# Reading a minibinder's interface with mannose-1-phosphate guanylyltransferase

A lysine projects from a strand of our target, mannose-1-phosphate guanylyltransferase, offering a binder both a charged tip and a greasy stem. The site around it mixes hydrophobic side chains with glutamates, and facing it is a helical minibinder of 93 residues. The structures here are computed, so every effect on binding is a prediction and none is a measurement.

Target sequence: MKPETTKRPWGSFTRFTNNEPSTVKILHIDKGEEFSLQYHTHRQEFWKILKGNPTVIVGDKTEYPKEGDEFTIIPHTNHRISAPNDDVSVLEISTGQFDEDDIVRIEDKYNR

Starting binder: GLDDEELKALAKAIVKFFKGEGSEEDFLKAMSKMSLNDFLDALVEAKRESEDVSVETLQKLFDFLSKIEPKANERDKLYIKSAAAVLWLLINQ

This is the structural model for those sequences.
């Protein structure tokens, strides 16, 4: 396997597969940073918290998970992960058609 | 998921395999009996007890999973790729 790392304003992600048939990534969110509040139209995402104590929004719920906690995010569901306390690492498994441009940002501190 | 005692036992078995105390066949048999989530939990538990699991041991497991992944069916490929991603994180911390 030849992982590829992509930088983002909030940190980075490392992609291990792309539509094979799933897309597997490790997300790295830097302390003090966060995702946009966002949803996807064509994919489901599974998140497993590997490191840190993030704040996670899924739908209307705000959660304060610990390492090992899991989330399933179906299409059209607003979600955000924030790293207020420490660096955060997440295993993300996406099923369905994966496209990095399949994103609708509702709130974005980076004005993208 | 596994309780804490079961999780620690599984993590210990994984470590024993990569210290040369098991075979590829025994490892695959054990993996077929656990969920992806249970295996990932075992890896996280091994990280929490980092003094018992070296980076070298994690690298051997990563290399082993990379070796078997091309031959696996689609379900097992997802299992293997997800476990490899977690191992990569643990190795590169």
């Amino acid at each position: 396997m030849k992982p590829e790392t992509t930088k983002r304003p909030w940190g980075s992600f490392t992609r291990f597969t792309n539509n094979e048939p799933s897309t597997v990534k490790i997300l790295h969110i830097d302390k003090g940073e966060e995702f946009s509040l966002q949803y996807h139209t064509h994919r489901q995402e599974f998140w497993k918290i590997l490191k840190g104590n993030p704040t996670v929004i899924v739908g209307d719920k705000t959660e304060y998970p610990k390492e090992g906690d899991e989330f399933t995010i179906i299409p059209h569901t607003n979600h955000r992960i924030s790293a207020p306390n420490d660096d955060v690492s997440v295993l993300e498994i996406s099923t369905g058609q994966f496209d990095e441009d399949d994103i609708v940002r509702i709130e974005d501190k980076y004005n993208r | 998921g596994l309780d804490d005692e079961e999780l620690k036992a599984l993590a210990k078995a994984i470590v024993k395999f990569f210290k040369g105390e098991g075979s590829e066949e025994d490892f695959l048999k054990a993996m077929s009996k656990m969920s992806l989530n249970d295996f990932l939990d075992a890896l996280v538990e091994a990280k929490r007890e980092s003094e018992d699991v070296s980076v070298e041991t994690l690298q051997k497991l990563f290399d082993f999973l990379s070796k078997i992944e091309p031959k696996a069916n689609e379900r097992d490929k997802l299992y293997i790729k997800s476990a490899a991603a977690v191992l990569w994180l643990l190795i590169n911390q």

At the start, Leu40 and Asp41 of binder helix 3 meet that lysine, Lys48. Helix 5 lies across the target's strands, and helix 4 reaches its N-terminal Met1. We compare each mutant with the parent sequence, meaning the best design so far.

## Helix 5 against the strands

Following A85L, how does the binder compare with the parent sequence?

Result: It is predicted to bind worse. Binder Ala85 rests against target Phe16 and Ile26, whereas the leucine mutant cannot be placed reliably on the target. Leucine suits such hydrophobic neighbors chemically, so the likely problem is lack of room. Alanine stays.

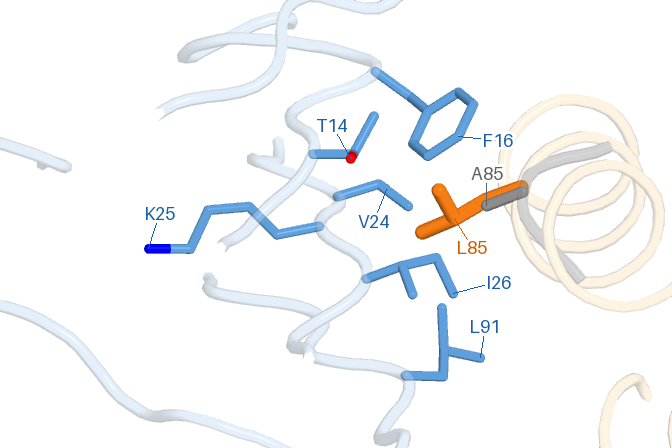
A85L, laid onto the earlier pose near target Phe16, Val24 and Ile26, with the old side chain gray, the new one orange and target residues blue. Dashes in these pictures mark polar contacts in a single prediction; some don't hold up in repeat predictions, and the text doesn't count them.

Does S82H reduce the binder's affinity for the target?

Result: Yes, predicted affinity falls. Binder Ser82 only grazes target Val24, Leu91 and Ile93, and histidine leaves the binding arrangement uncertain. A bulky polar ring may fit poorly over this hydrophobic patch, so serine remains.

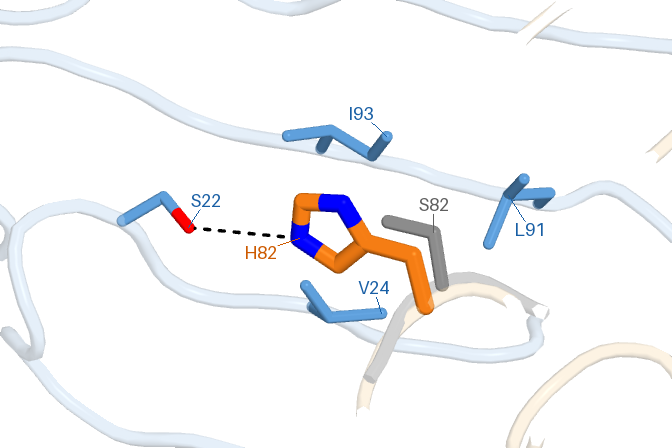
S82H beside target Ser22, Val24, Leu91 and Ile93.

## A loop outside the contact surface

What's the binding verdict on E21V?

Result: Favorable, with far stronger predicted binding. Neither glutamate nor valine at this binder loop position keeps in contact with the target, but the interface shifts elsewhere. Binder Leu40 gains contact with target Phe46, and binder Val44 with target Lys48 and Gly68. Hydrogen bonds from binder Asn37 to target Glu70 and from binder Lys81 to the target's Glu20 backbone disappear, and binder Val86 leaves target Leu50.

Better seating of helix 3 may contribute, though the contacts do not show how a distant substitution causes it. E21V joins the parent sequence.

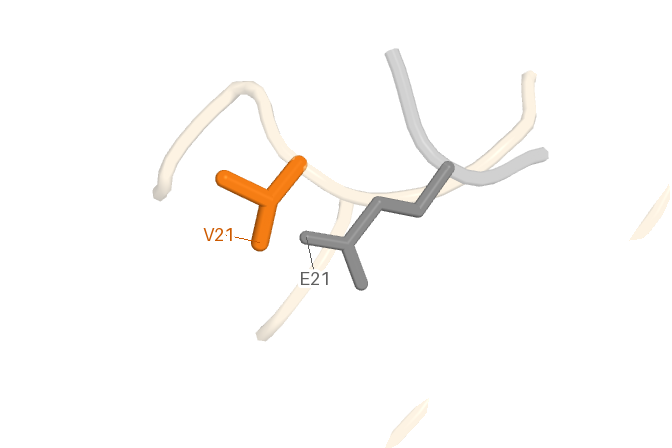
E21V, with the old binder laid onto the new pose and no target residue close enough to draw.

## Around the target's N-terminus and Glu20

Following E69Y/W88F, how does binding compare with that of the parent sequence?

Result: It is predicted to be comparable. On helix 4, Tyr69 keeps the contact with target Met1 and replaces a like-charge encounter with target Glu20 by a hydrogen bond. On helix 5, the smaller Phe88 retains target Pro3, Thr14 and Phe16 but loses Ile26.

Binder Lys81 trades its salt bridge to target Glu20 for hydrogen bonds to that residue's backbone and to target Thr17 and Ser22, while binder Phe62 and Ser66 leave Met1. The substitutions might cancel, or each might matter little. Neither is kept.

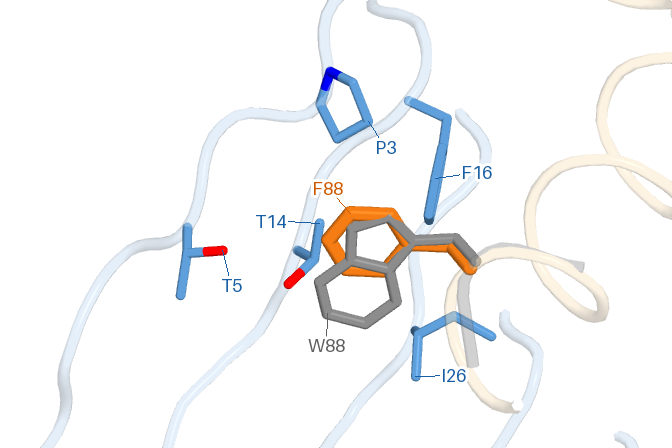
W88F among target Pro3, Thr14, Phe16 and Ile26.

Does F62Y/E69Y reduce affinity?

Result: No, it raises predicted affinity. Binder Phe62, on helix 4, lies against target Met1 and Pro3; tyrosine, which adds a hydroxyl, instead hydrogen-bonds to the Met1 backbone and touches target Phe16. Binder Tyr69 again bonds to target Glu20.

Binder Ser66 also bonds to the Met1 backbone, binder Lys81 again swaps its salt bridge for hydrogen bonds, and binder Trp88 loses target Pro3. The new polar pairings plausibly help, but this mutant cannot divide the credit. Both substitutions carry forward.

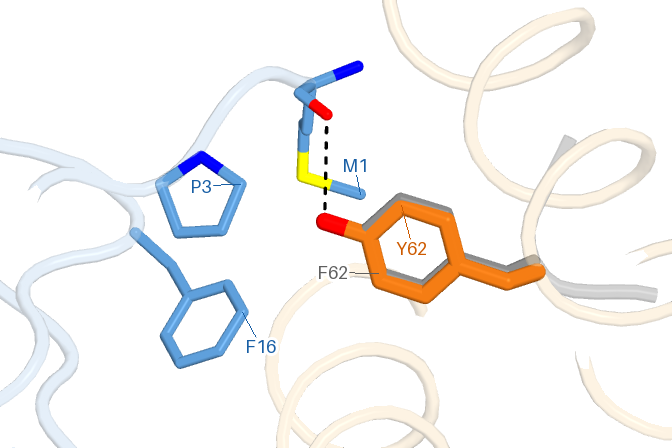
F62Y beside target Met1, Pro3 and Phe16.

What's the verdict on A84E?

Result: Favorable, with stronger computed binding. On helix 5, Ala84 touches target Met1, while Glu84 merely brushes target Phe16. Binder Tyr62 and Ser66 lose their bonds to the Met1 backbone, and Tyr62 leaves Phe16. These losses do not explain the gain, although they suggest that the grip on the N-terminus is dispensable. A84E is kept.

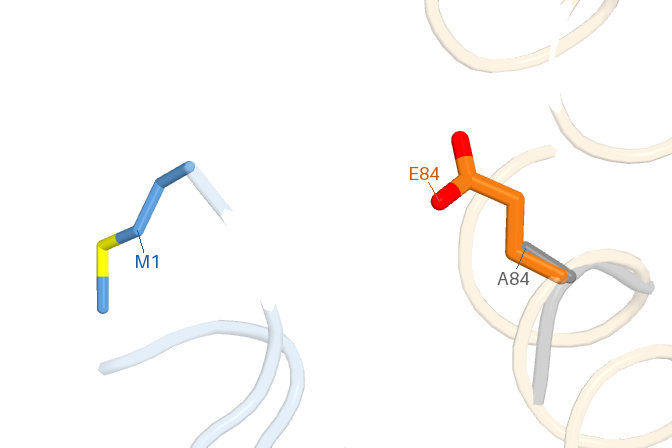
A84E next to target Met1.

Following Y69E, how does the binder compare with the parent sequence?

Result: It is predicted to bind far worse. Binder Tyr69 hydrogen-bonds to target Glu20, and restoring glutamate puts two negative charges close together instead. Both the lost bond and the repulsion probably count. This reversal isolates the value of Tyr69 in the current parent sequence, which retains it.

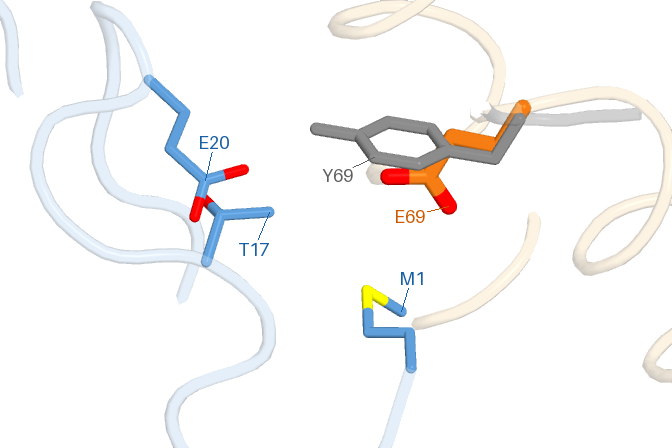
Y69E near target Met1, Thr17 and Glu20.

## Along the face of helix 5

Does L78I/E84M reduce affinity?

Result: Yes, modeled affinity drops sharply. Like the leucine it replaces, binder Ile78 meets target Ile93, and it adds target Ser22. Binder Met84 skims target Phe16 much as glutamate does, while binder Leu89 loses target Ser89.

Isoleucine's branching near the backbone might disturb the helix, or the charge at position 84 might matter. The contacts do not settle which, and both substitutions are dropped.

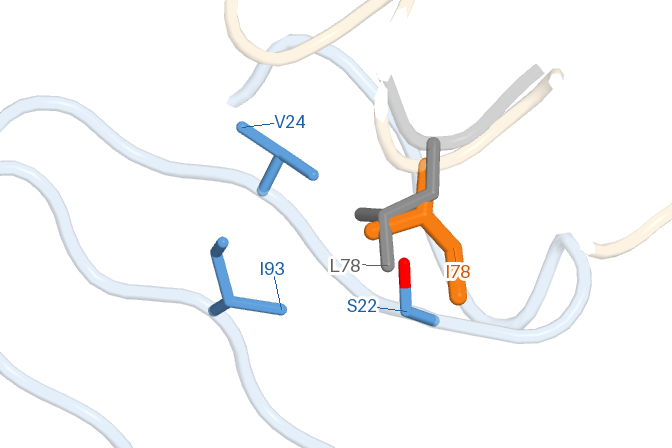
L78I beside target Ser22, Val24 and Ile93.

What's the binding verdict on L89E?

Result: Unfavorable, with much weaker predicted binding. Binder Leu89 sits against target Leu50 and Ser89. Glutamate still touches Leu50, reaches target His28, and hydrogen-bonds to both His28 and Ser89. Stripping water from a charge beside a hydrophobic residue probably costs more than those bonds repay. Leucine stays.

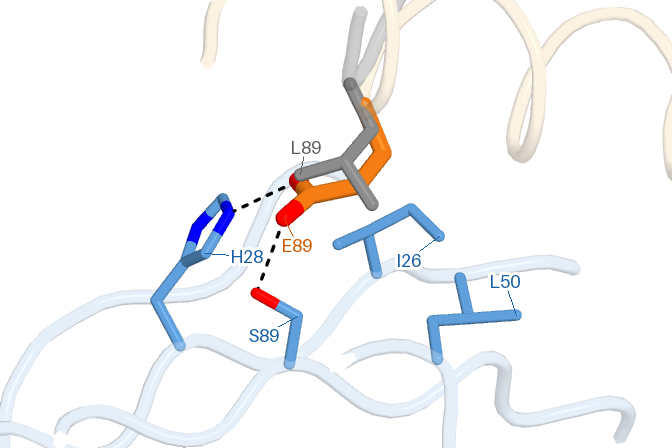
L89E among target Ile26, His28, Leu50 and Ser89.

Following S82T, how does the binder compare with the parent sequence?

Result: It is expected to bind comparably. Binder Thr82 turns serine's glancing contact with target Leu91 and Ile93 into real packing, but binder Leu78 loses Ile93, perhaps an even trade. Recalling histidine, we can infer that this position has room for an extra methyl but may not for a ring. Serine is retained.

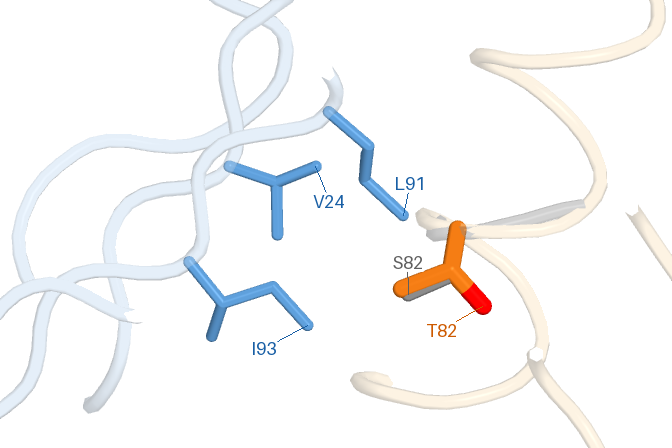
S82T facing target Val24, Leu91 and Ile93.

## Helix 3 and the target's Lys48

Does V44L/L78V reduce affinity?

Result: Yes, predicted affinity declines. Binder Val44 nestles against target Lys48 and Gly68, whereas the longer leucine meets target Leu50. On helix 5, Val78 preserves leucine's contact with target Ile93.

Binder Lys47 loses its packing with Leu50, and binder Arg48 its hydrogen bond to the target's Glu67 backbone, although new contacts form with target Thr17, Ile26 and Leu91. Helix 3 may be displaced, but either substitution could be responsible for the decline. Neither is kept.

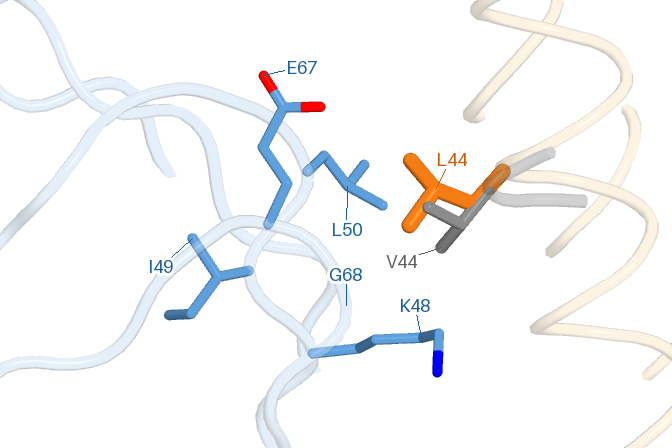
V44L near target Lys48, Leu50, Glu67 and Gly68.

What's the verdict on V44Q?

Result: Unfavorable, with far weaker computed binding. Valine's fit against target Lys48 and Gly68 gives way to faint contact with target Lys48 and Leu50. Binder Lys47 and Arg48 lose the same interactions as in the previous mutant, now from a single substitution. A compact nonpolar side chain seems to let these neighbors settle onto the target, and valine stays.

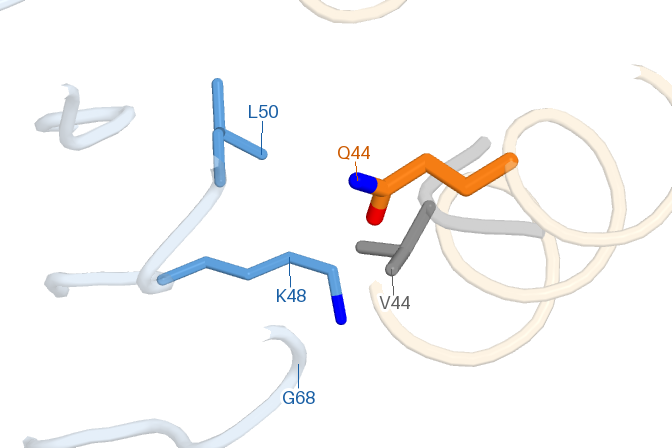
V44Q beside target Lys48, Leu50 and Gly68.

Following L40W, how does the binder compare with the parent sequence?

Result: It is predicted to bind far worse. Binder Leu40 lies against target Phe46 and Lys48, but tryptophan moves to target Leu50. Binder Asp41 loses its salt bridge to Lys48 and binder Val44 its packing there.

A new hydrogen bond from binder Asn37 to Lys48 and the separation of Asp41 from target Glu70 apparently cannot compensate. The large ring probably disrupts the fit around the lysine, and it is not adopted.

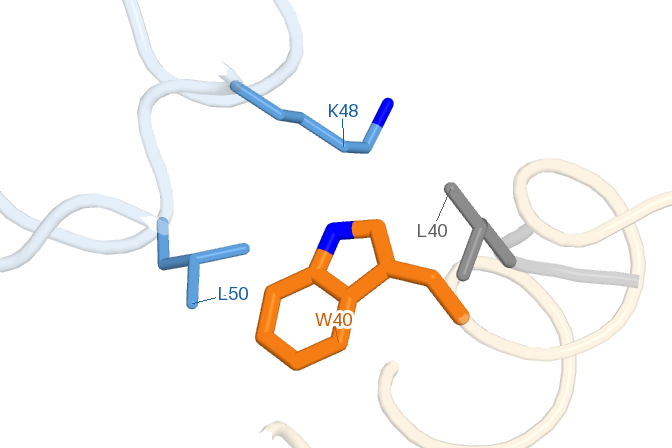
L40W near target Lys48 and Leu50, with the old binder laid onto the new pose.

## The rim and beyond

Does K12R/L61H reduce affinity?

Result: No, predicted affinity stays about the same. These binder positions, on helices 1 and 4, make no lasting contact with the target before or after substitution, which fits the lack of effect. The parent sequence stands.

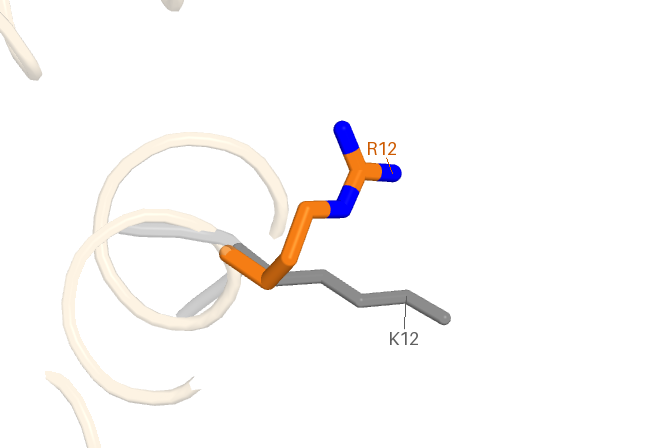
K12R, with no target residue near enough to draw.

What's the binding verdict on E74L?

Result: Indifferent, with no real change predicted. On helix 5, Glu74 leans on Pro21 in a target loop, and leucine touches it only lightly. That contact seems to contribute little, and glutamate remains.

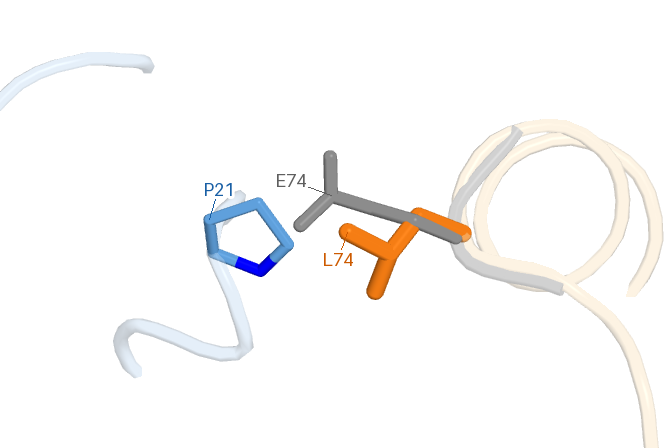
E74L next to target Pro21.

## Helix 3 and the target's Phe46

Following L40Q, how does the binder compare with the parent sequence?

Result: It is predicted to bind worse. Binder Gln40 keeps leucine's partners, target Phe46 and Lys48, and binder Asn37 gains a hydrogen bond to target Glu70. A polar amide is presumably a poorer match for an aromatic ring and a lysine stem, though less disruptive than tryptophan's bulk. Leucine stays.

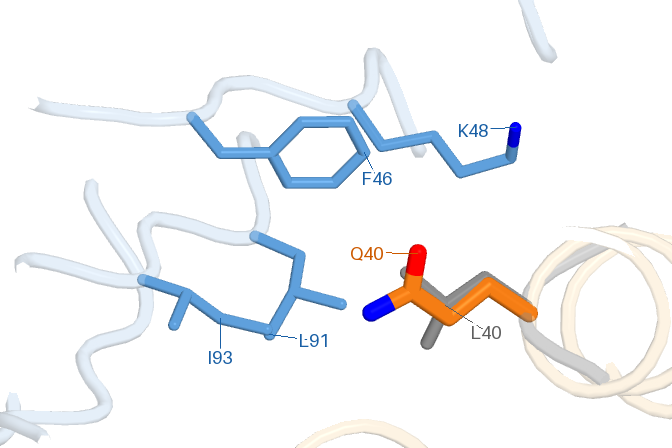
L40Q among target Phe46, Lys48, Leu91 and Ile93.

## The whole interface

The best design carries E21V/F62Y/E69Y/A84E. It is predicted to bind far better than the starting binder, with a confidently modeled interface.

Final binder: GLDDEELKALAKAIVKFFKGVGSEEDFLKAMSKMSLNDFLDALVEAKRESEDVSVETLQKLYDFLSKIYPKANERDKLYIKSAEAVLWLLINQ

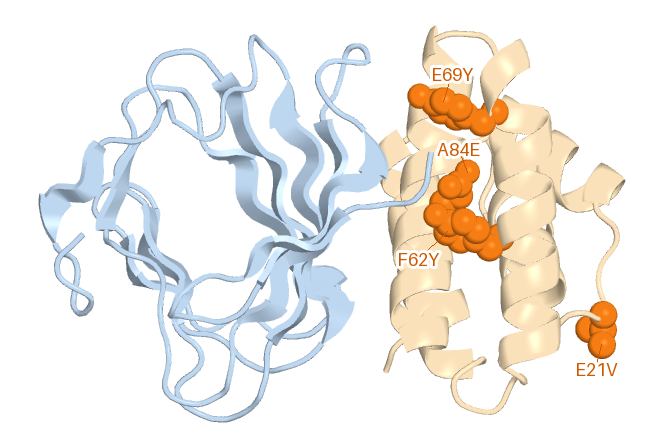
The final complex, with the target pale blue, the binder pale orange and side chains that differ from the start as orange spheres.

So what does this target want? On binder helix 3, the predictions favor modestly sized hydrophobic residues, Leu40 and Val44, around target Lys48. Salt bridges from binder Asp41 to Lys48 and from binder Arg48 to target Glu67 flank them. On helix 4, they favor a neutral hydrogen-bond donor, Tyr69, opposite target Glu20.

On helix 5, they favor small residues at 82 and 85, with hydrophobic Leu78, Trp88 and Leu89 covering the target's strands. Binder Val21 and Glu84 improve predicted binding for reasons the contacts leave open, while positions 62, 78 and 88 are never tested alone.

The predictions argue against bulky or polar replacements at binder positions 40 and 44, large side chains at 82 and 85, and negative charge at 69 or 89, even when a substitution brings new hydrogen bonds.